Interviewer: The target is a response regulatory domain-containing protein from the Parcubacteria group: MHKRKVLIGEDEKNISEMYKIAFEKFGYNAVTASNGKEVIDVAQKELPDIVLLDINMPIKDGFQVLKDISEQEDIYQIFRSIPVVILSNYNNPQDIDYCMRMGAQDYIIKSEWTPADIVKKIDDLLNDL

The starting nanobody is: QVQLVESGGGLVQTGDSLRLSCAASGRISSNYIMGWFRQAPGKERELVAAIILKVGITYYADFAKGRFTISRDNAKNMLYLRMSSLKPEDTAVYYCAARKQGLGFDRPDVVDYWGQGTQVTVSS

Computed backbone of the complex, before any changes:
């Protein structure tokens, strides 16, 4: 049975596990990464159908991940067919504008939605693509 | 399925303005980016301008900033490129393009749908 795979880039384990459980309940295969460097490494290894990317992470934050994708050809090739959705508490319009201009598929503010709502949004997105 | 048909190309003089139109058939969801690419003889296809449908954010290549304007008419399912202060260097085939929103949207290899192209020729 083929399941869609989500990569959750989130440094806070309780939050990461909460989303992992929510996606698995909906039938997804969920894998996690706890910093931006790990997001890139895991994406290369797992080839997920979608990446949920927090901005505020240690070592390499979500802004730097987006920048690396845009500037480094080998990293771009990993992500060229993988949508990246920002999942963050940062609600600053300039941050949202920056991420969307970098090619993020969407920007979801965590505090505005339940985990189940976010799973539904992602599922709807993947069905539309 | 999306079909894109360009029109409005032609021969113009340096300094003229010209408006390109792109009619899209079928439904293009808000999860798409639409844009214009151009290809001059012997050169690779390059992005001119794009609009991210979900948020309405526009992007312009450096050569287009201040001279070209991308816009969309949702009611008519039309995409436009208004080009002003045209130069001989703008001579190219111009292509309407649509792609699913994603990283690297300025790259031709990720475009899902191309139009047939319309020739713009700018004489001295």
């Amino acid at each position: 049975m083929h399941k869609r795979k989500v990569l959750i880039g989130e440094d806070e384990k309780n939050i990461s596990e909460m989303y992992k459980i929510a996606f698995e309940k909906f039938g997804y295969n969920a894998v996690t990464a706890s910093n931006g460097k790990e997001v890139i490494d895991v994406a290369q290894k797992e080839l997920p159908d979608i990446v949920l990317l927090d901005i505020n992470m240690p070592i390499k934050d979500g802004f730097q991940v987006l920048k690396d994708i845009s500037e480094q050809e080998d990293i771009y090739q990993i992500f060229r067919s993988i949508p990246v959705v920002i999942l963050s508490n940062y609600n600053n319009p300039q941050d949202i504008d920056y991420c969307m201009r970098m090619g993020a598929q969407d920007y979801i503010i965590k505090s505005e939605w339940t985990p189940a709502d976010i799973v539904k949004k992602i599922d709807d997105l993947l069905n539309d693509l | 399925q999306v079909q894109l048909v360009e029109s409005g190309g032609g021969l113009v003089q340096t300094g003229d303005s010209l408006r390109l139109s792109c009619a899209a058939s079928g439904r293009i969801s808000s999860n798409y980016i639409m844009g214009w690419f151009r290809q001059a003889p012997g050169k690779e296809r390059e992005l001119v301008a794009a609009i991210i449908l979900k948020v309405g954010i526009t992007y312009y290549a450096d050569f287009a900033k201040g001279r070209f304007t991308i816009s969309r008419d949702n009611a008519k399912n039309m995409l436009y490129l208004r080009m002003s202060s045209l130069k001989p260097e703008d001579t190219a085939v111009y292509y309407c393009a649509a792609r699913k929103q994603g990283l690297g949207f300025d790259r031709p290899d990720v475009v899902d749908y191309w139009g047939q192209g319309t020739q713009v020729t700018v004489s001295s």

Designer: Every structure and outcome here is a computed prediction, with no experimental measurement behind it.

Interviewer: The first mutation is R107S in the binder's CDR3, numbering sequentially along each chain. The arginine forms a salt bridge with target E73 and rests against target Y76. Would this variant outcompete the starting design?

Designer: No, it is predicted to lose by a wide margin, so the starting design stays. No reliable bound arrangement emerges. Serine has neither arginine's charge nor its reach, so it probably gives up both interactions with this helical patch.

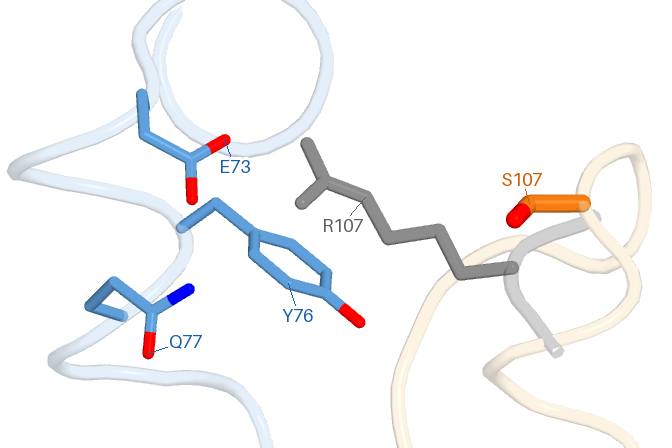
R107S with target E73, Y76 and Q77; close-ups show the old side chain in gray, the new one in orange and target residues in blue. These views use one predicted model apiece and draw its polar contacts as dashes; the discussion ignores those that don't recur across predictions.

Interviewer: In CDR1, S29 hydrogen-bonds to target D128. Is the S29T variant a stronger binder?

Designer: No, it is predicted to bind about as well, and serine stays. The threonine makes no lasting target contact, and binder N31 also loses its hydrogen bond to D128. Meanwhile binder L103 gains contact with target F79, which may offset those losses.

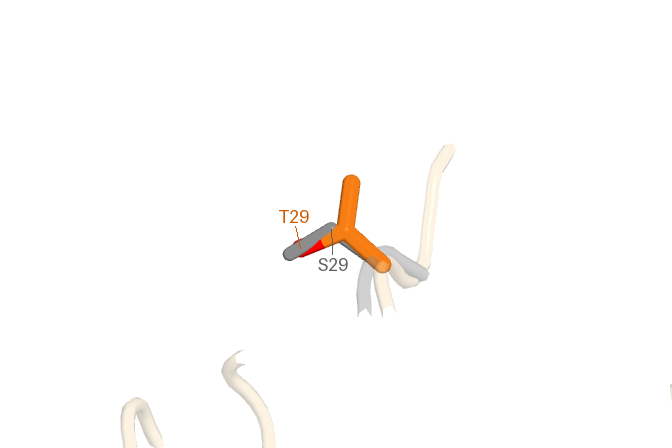
S29T, with the old binder superimposed on the new pose.

Interviewer: Y32, also in CDR1, has no consistent contact with the target. Would Y32W bind better or worse than the starting design?

Designer: Better, in the prediction, making it the best design so far. The tryptophan only grazes target D128, but contacts shift elsewhere. Binder K100 and G102 gain backbone hydrogen bonds to target Q105. Binder Q101 meets target S81 while losing hydrogen bonds to target A104 and Q105, and binder V55 leaves target M100. The larger ring may help indirectly, by changing how CDR3 sits.

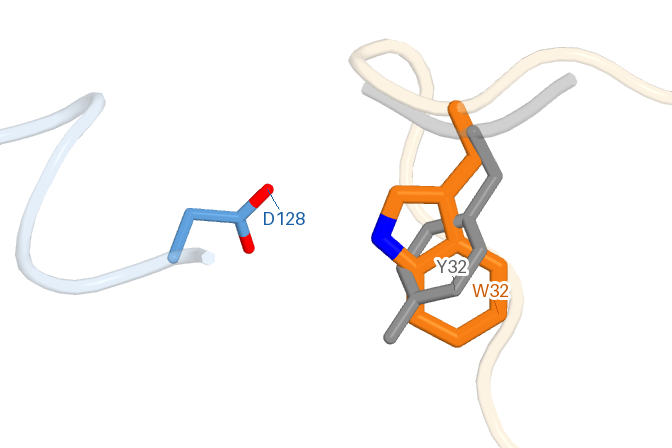
Y32W beside target D128.

Interviewer: The next design pairs G104F with R107L in CDR3. The glycine just brushes target Y76, while the arginine engages target E73 and Y76. Would it outcompete the best design so far?

Designer: No, it is expected to lose heavily, and neither mutation is kept. Its placement on the target is uncertain. Leucine cannot form the salt bridge, and phenylalanine may crowd the loop, but this design cannot separate their effects.

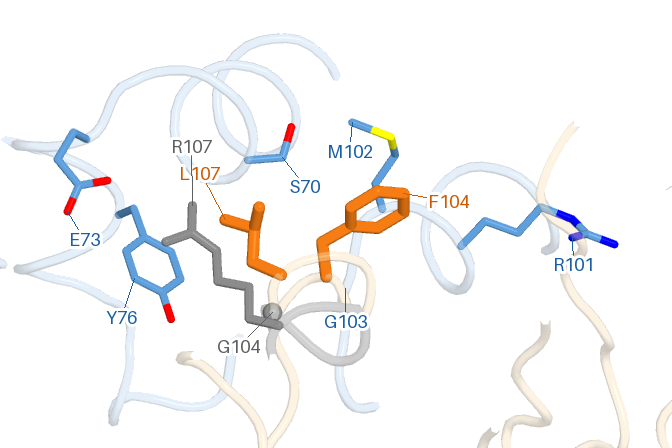
G104F and R107L with target S70, E73, Y76, R101, M102 and G103.

Interviewer: In CDR2, I52 lies against target M100. Does I52Y make a stronger binder?

Designer: No, predicted binding is much weaker, so isoleucine stays. There is no dependable pose to inspect. Plausibly a compact hydrophobic side chain suits the space beside the methionine, and tyrosine's long, polar-tipped ring does not fit.

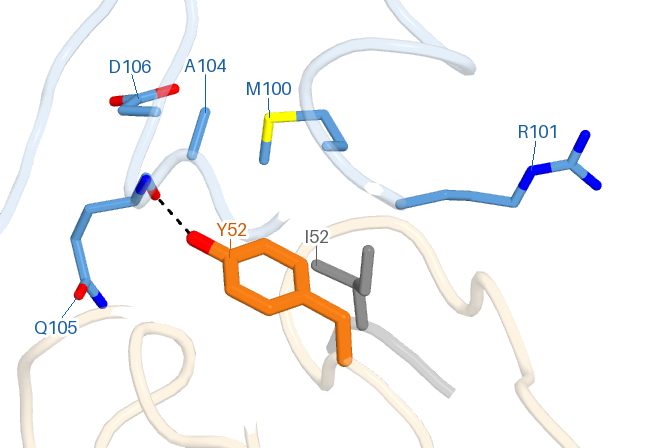
I52Y with target M100, R101, A104, Q105 and D106.

Interviewer: What about F105I with R107N in CDR3? The phenylalanine leans on target R101, and the arginine contacts target E73 and Y76. Is binding better or worse?

Designer: Far worse, as modelled, and both mutations are dropped. The complex has no convincing arrangement. Asparagine is short and neutral, so losing the salt bridge is a likely contributor, though removing the aromatic ring could also matter.

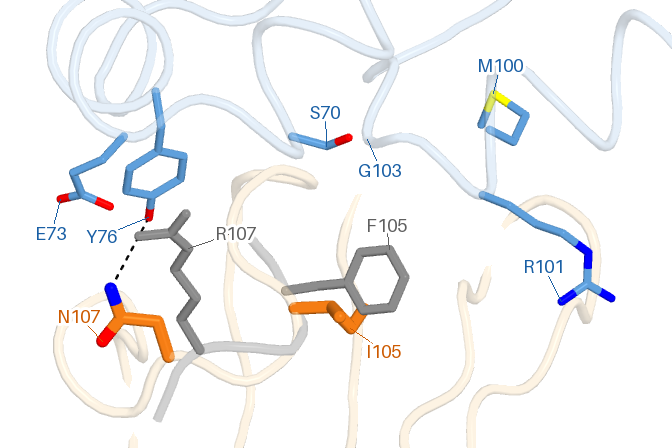
F105I and R107N with target S70, E73, Y76, M100, R101 and G103.

Interviewer: S29T comes up again, now with W32 in place. The serine still hydrogen-bonds to target D128. Would this variant outcompete the best design so far?

Designer: No, it is predicted to lose, so S29 remains. Threonine keeps the hydrogen bond and also presses against D128, so the contacts don't explain the decline. A mutation that looks neutral in one design need not be neutral in another.

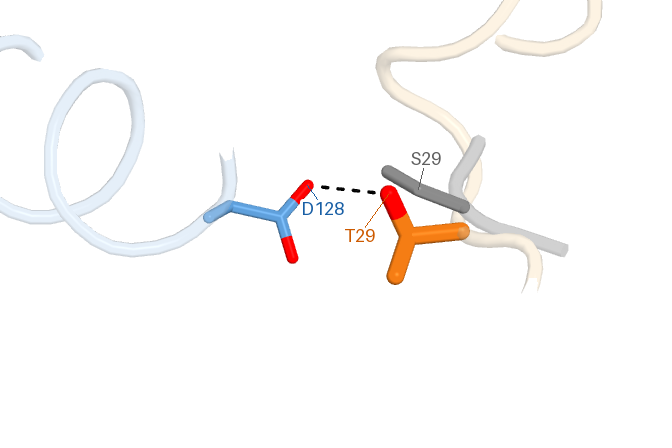
S29T beside target D128.

Interviewer: In CDR3, L103 sits against target I69, F79, V84 and G103, with a backbone-to-backbone hydrogen bond to that glycine. Is L103W a stronger binder?

Designer: Yes, it is predicted to be stronger and becomes the best design so far. Tryptophan still touches those residues and also reaches target L66, Y76, R80 and M102. A hydrogen bond to the backbone of target I82 replaces the one to G103. The indole probably fills this largely hydrophobic pocket more completely, while offering a hydrogen-bond donor that leucine's side chain lacks.

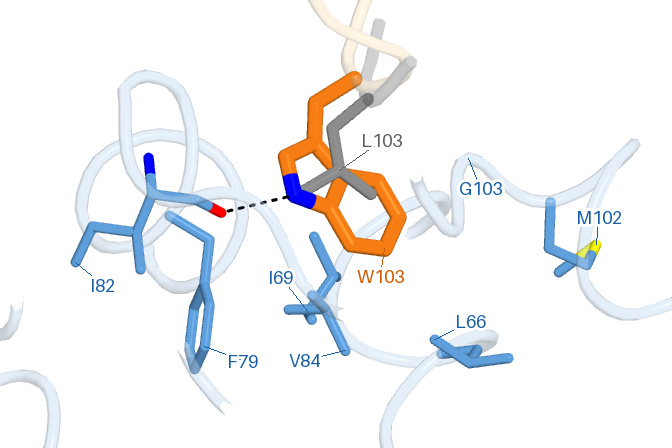
L103W among target L66, I69, F79, I82, V84, M102 and G103.

Interviewer: Q101L and V110G come together in CDR3. The glutamine contacts target S81, and the valine skims target Y76 and R80. Would the pair bind better or worse?

Designer: Better, by the prediction, and both are carried forward. Binder L101 lies against target S81 and P83, G110 has no persistent contact, and binder G102 loses its backbone hydrogen bond to target Q105. Leucine may suit the nonpolar proline ring, and glycine may relax the loop, but neither can be credited alone.

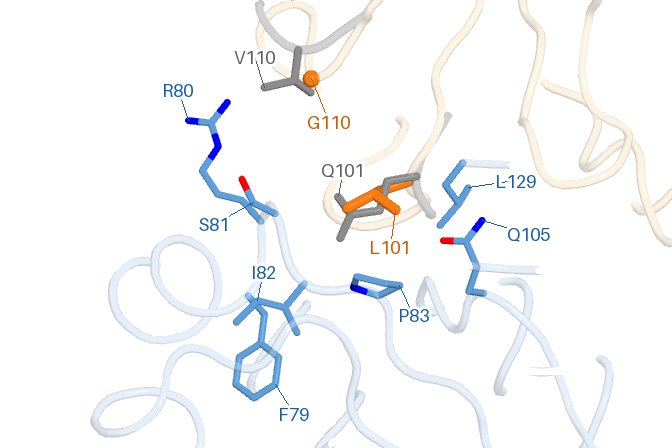
Q101L and V110G with target F79 through P83, Q105 and L129.

Interviewer: Binder R107 still pairs with target E73 and lies along target Y76. Would R107Y outcompete the best design so far?

Designer: No, it is expected to fall far behind, and arginine stays. Tyrosine preserves the contact with Y76 but loses the salt bridge, suggesting that packing alone cannot replace the charge pair.

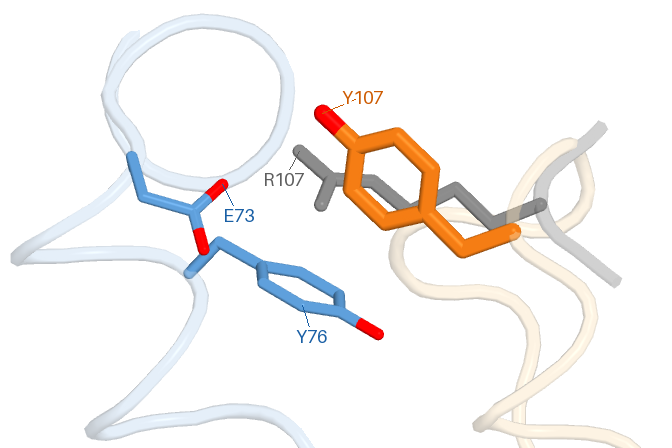
R107Y with target E73 and Y76.

Interviewer: And R107L by itself, replacing that same partner of target E73 and Y76? Is it a stronger binder?

Designer: No, it is modelled as weaker and is not kept. Leucine has no salt bridge and hardly reaches Y76, which probably accounts for the loss. Elsewhere, binder S29 trades its hydrogen bond to target D128 for packing, W32 bonds to that aspartate's backbone, and W103 loses target M102. It is unclear why leucine costs less than tyrosine.

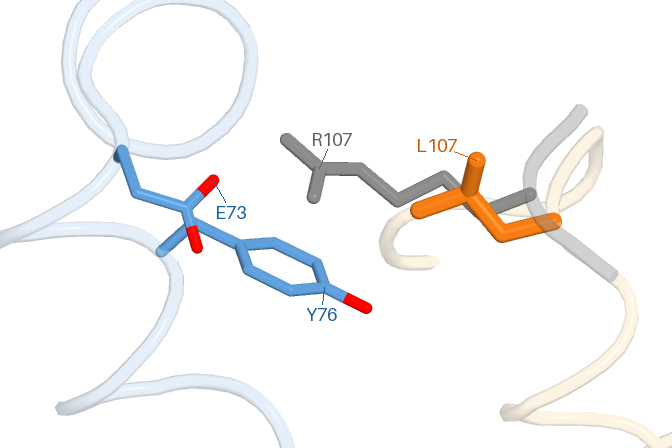
R107L with target E73 and Y76.

Interviewer: G104 in CDR3 makes only glancing contact with target Y76. Would G104N bind better or worse?

Designer: The prediction is better, giving a new best design so far. Asparagine hydrogen-bonds to both the side chain and backbone of target S70, and nestles against S70 and Y76. Its small amide seems to reach polar partners that glycine leaves unused.

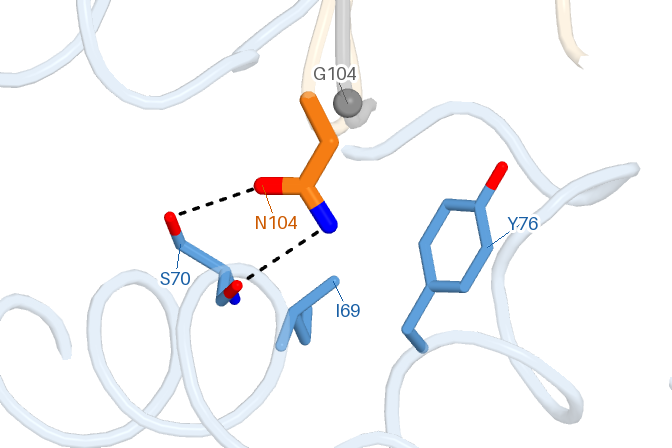
G104N with target I69, S70 and Y76.

Interviewer: In CDR1, N31 hydrogen-bonds to target D128, touches target L125 and makes a backbone hydrogen bond to target Q105. Would N31K outcompete the best design so far?

Designer: No, it is predicted to lose badly, so asparagine stays. Lysine keeps the Q105 and L125 contacts and gains a salt bridge to target D106, but loses the bond to D128. Binder K54 already pairs with D106, so another positive charge may add little, while the shorter asparagine may fit more precisely.

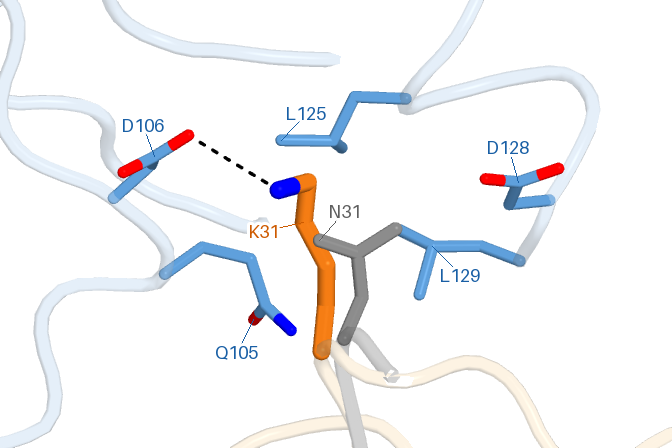
N31K with target Q105, D106, L125, D128 and L129.

Interviewer: I57 in CDR2 rests on target D97 and R101. Is I57L a stronger binder?

Designer: No, computed binding is about the same, and isoleucine is retained. Leucine touches the same residues, so this spot appears to accept either branching pattern.

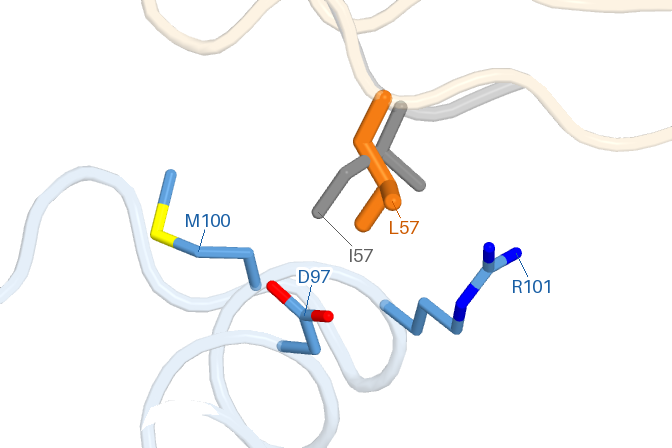
I57L with target D97, M100 and R101.

Interviewer: F105 in CDR3 now only brushes target R101. Would F105L bind better or worse?

Designer: Neither; the two are predicted to be evenly matched, and phenylalanine stays. Leucine makes no sustained target contact, but the ring probably has little interaction to lose in this design.

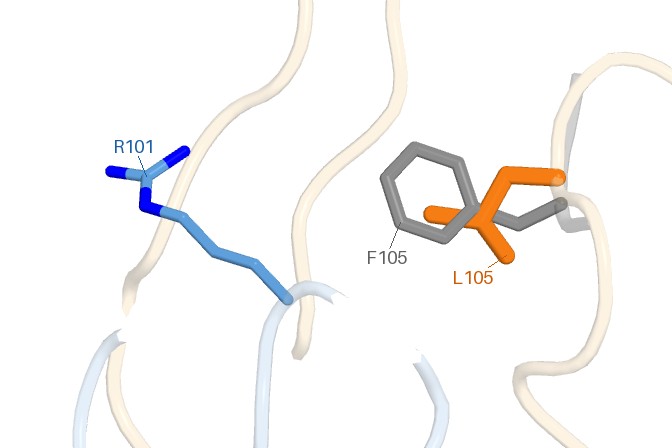
F105L beside target R101.

Interviewer: Binder L101 in CDR3 lies across target S81, I82 and P83. Would L101E outcompete the best design so far?

Designer: No, it is expected to bind far more weakly, so leucine stays. No trustworthy pose emerges. A plausible reason is that glutamate would have to shed water against an uncharged stretch of loop that offers little in return.

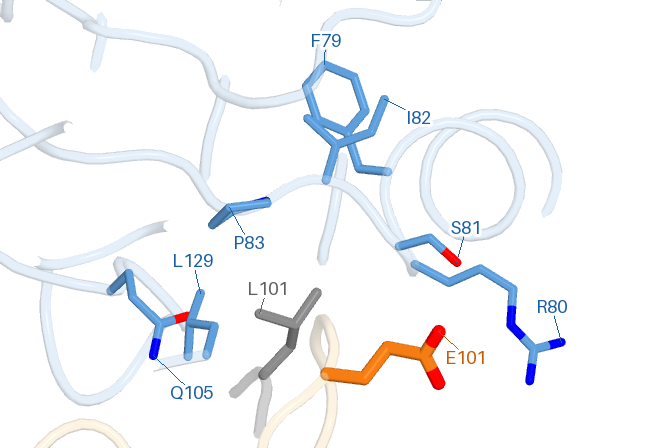
L101E superimposed on the earlier design's pose, with target F79 through P83, Q105 and L129.

Interviewer: Which design is best overall?

Designer: The one carrying Y32W, Q101L, L103W, G104N and V110G. It is predicted to bind far better than the start, with a confidently modelled interface. Its sequence is: QVQLVESGGGLVQTGDSLRLSCAASGRISSNWIMGWFRQAPGKERELVAAIILKVGITYYADFAKGRFTISRDNAKNMLYLRMSSLKPEDTAVYYCAARKLGWNFDRPDGVDYWGQGTQVTVSS

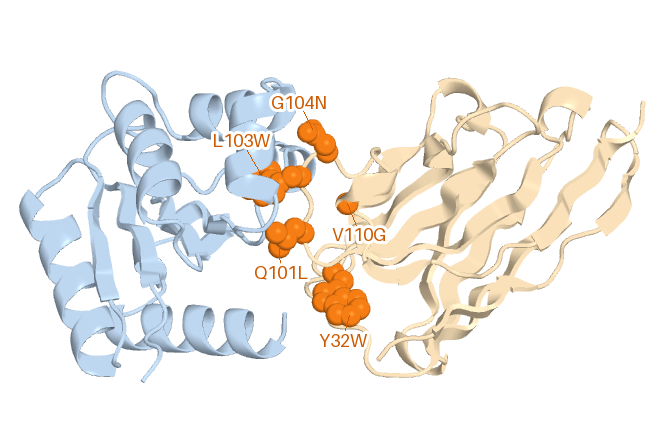
The whole final complex, with the target in pale blue, the binder in pale orange and side chains that differ from the start as orange spheres.

Interviewer: What does this target want from a binder?

Designer: The predictions favor an interface centred on CDR3: tryptophan at 103 in the pocket around target I69, F79 and V84, a small amide at 104 for target S70, and arginine at 107 for target E73 and Y76. They also favor leucine at 101 beside target P83, though its gain appears only together with G110.

In CDR1, they favor serine at 29 and asparagine at 31 bonding to target D128, with tryptophan at 32. In CDR2, aliphatic side chains at 52, 55 and 57 cover target D97, M100 and R101, while binder K54 pairs with target D106; positions 54 and 55 are never varied.

They argue against replacing binder R107, or placing tyrosine at 52, lysine at 31 or glutamate at 101. Threonine at 29 is neutral at best, and leucine at 57 or 105 brings no predicted gain.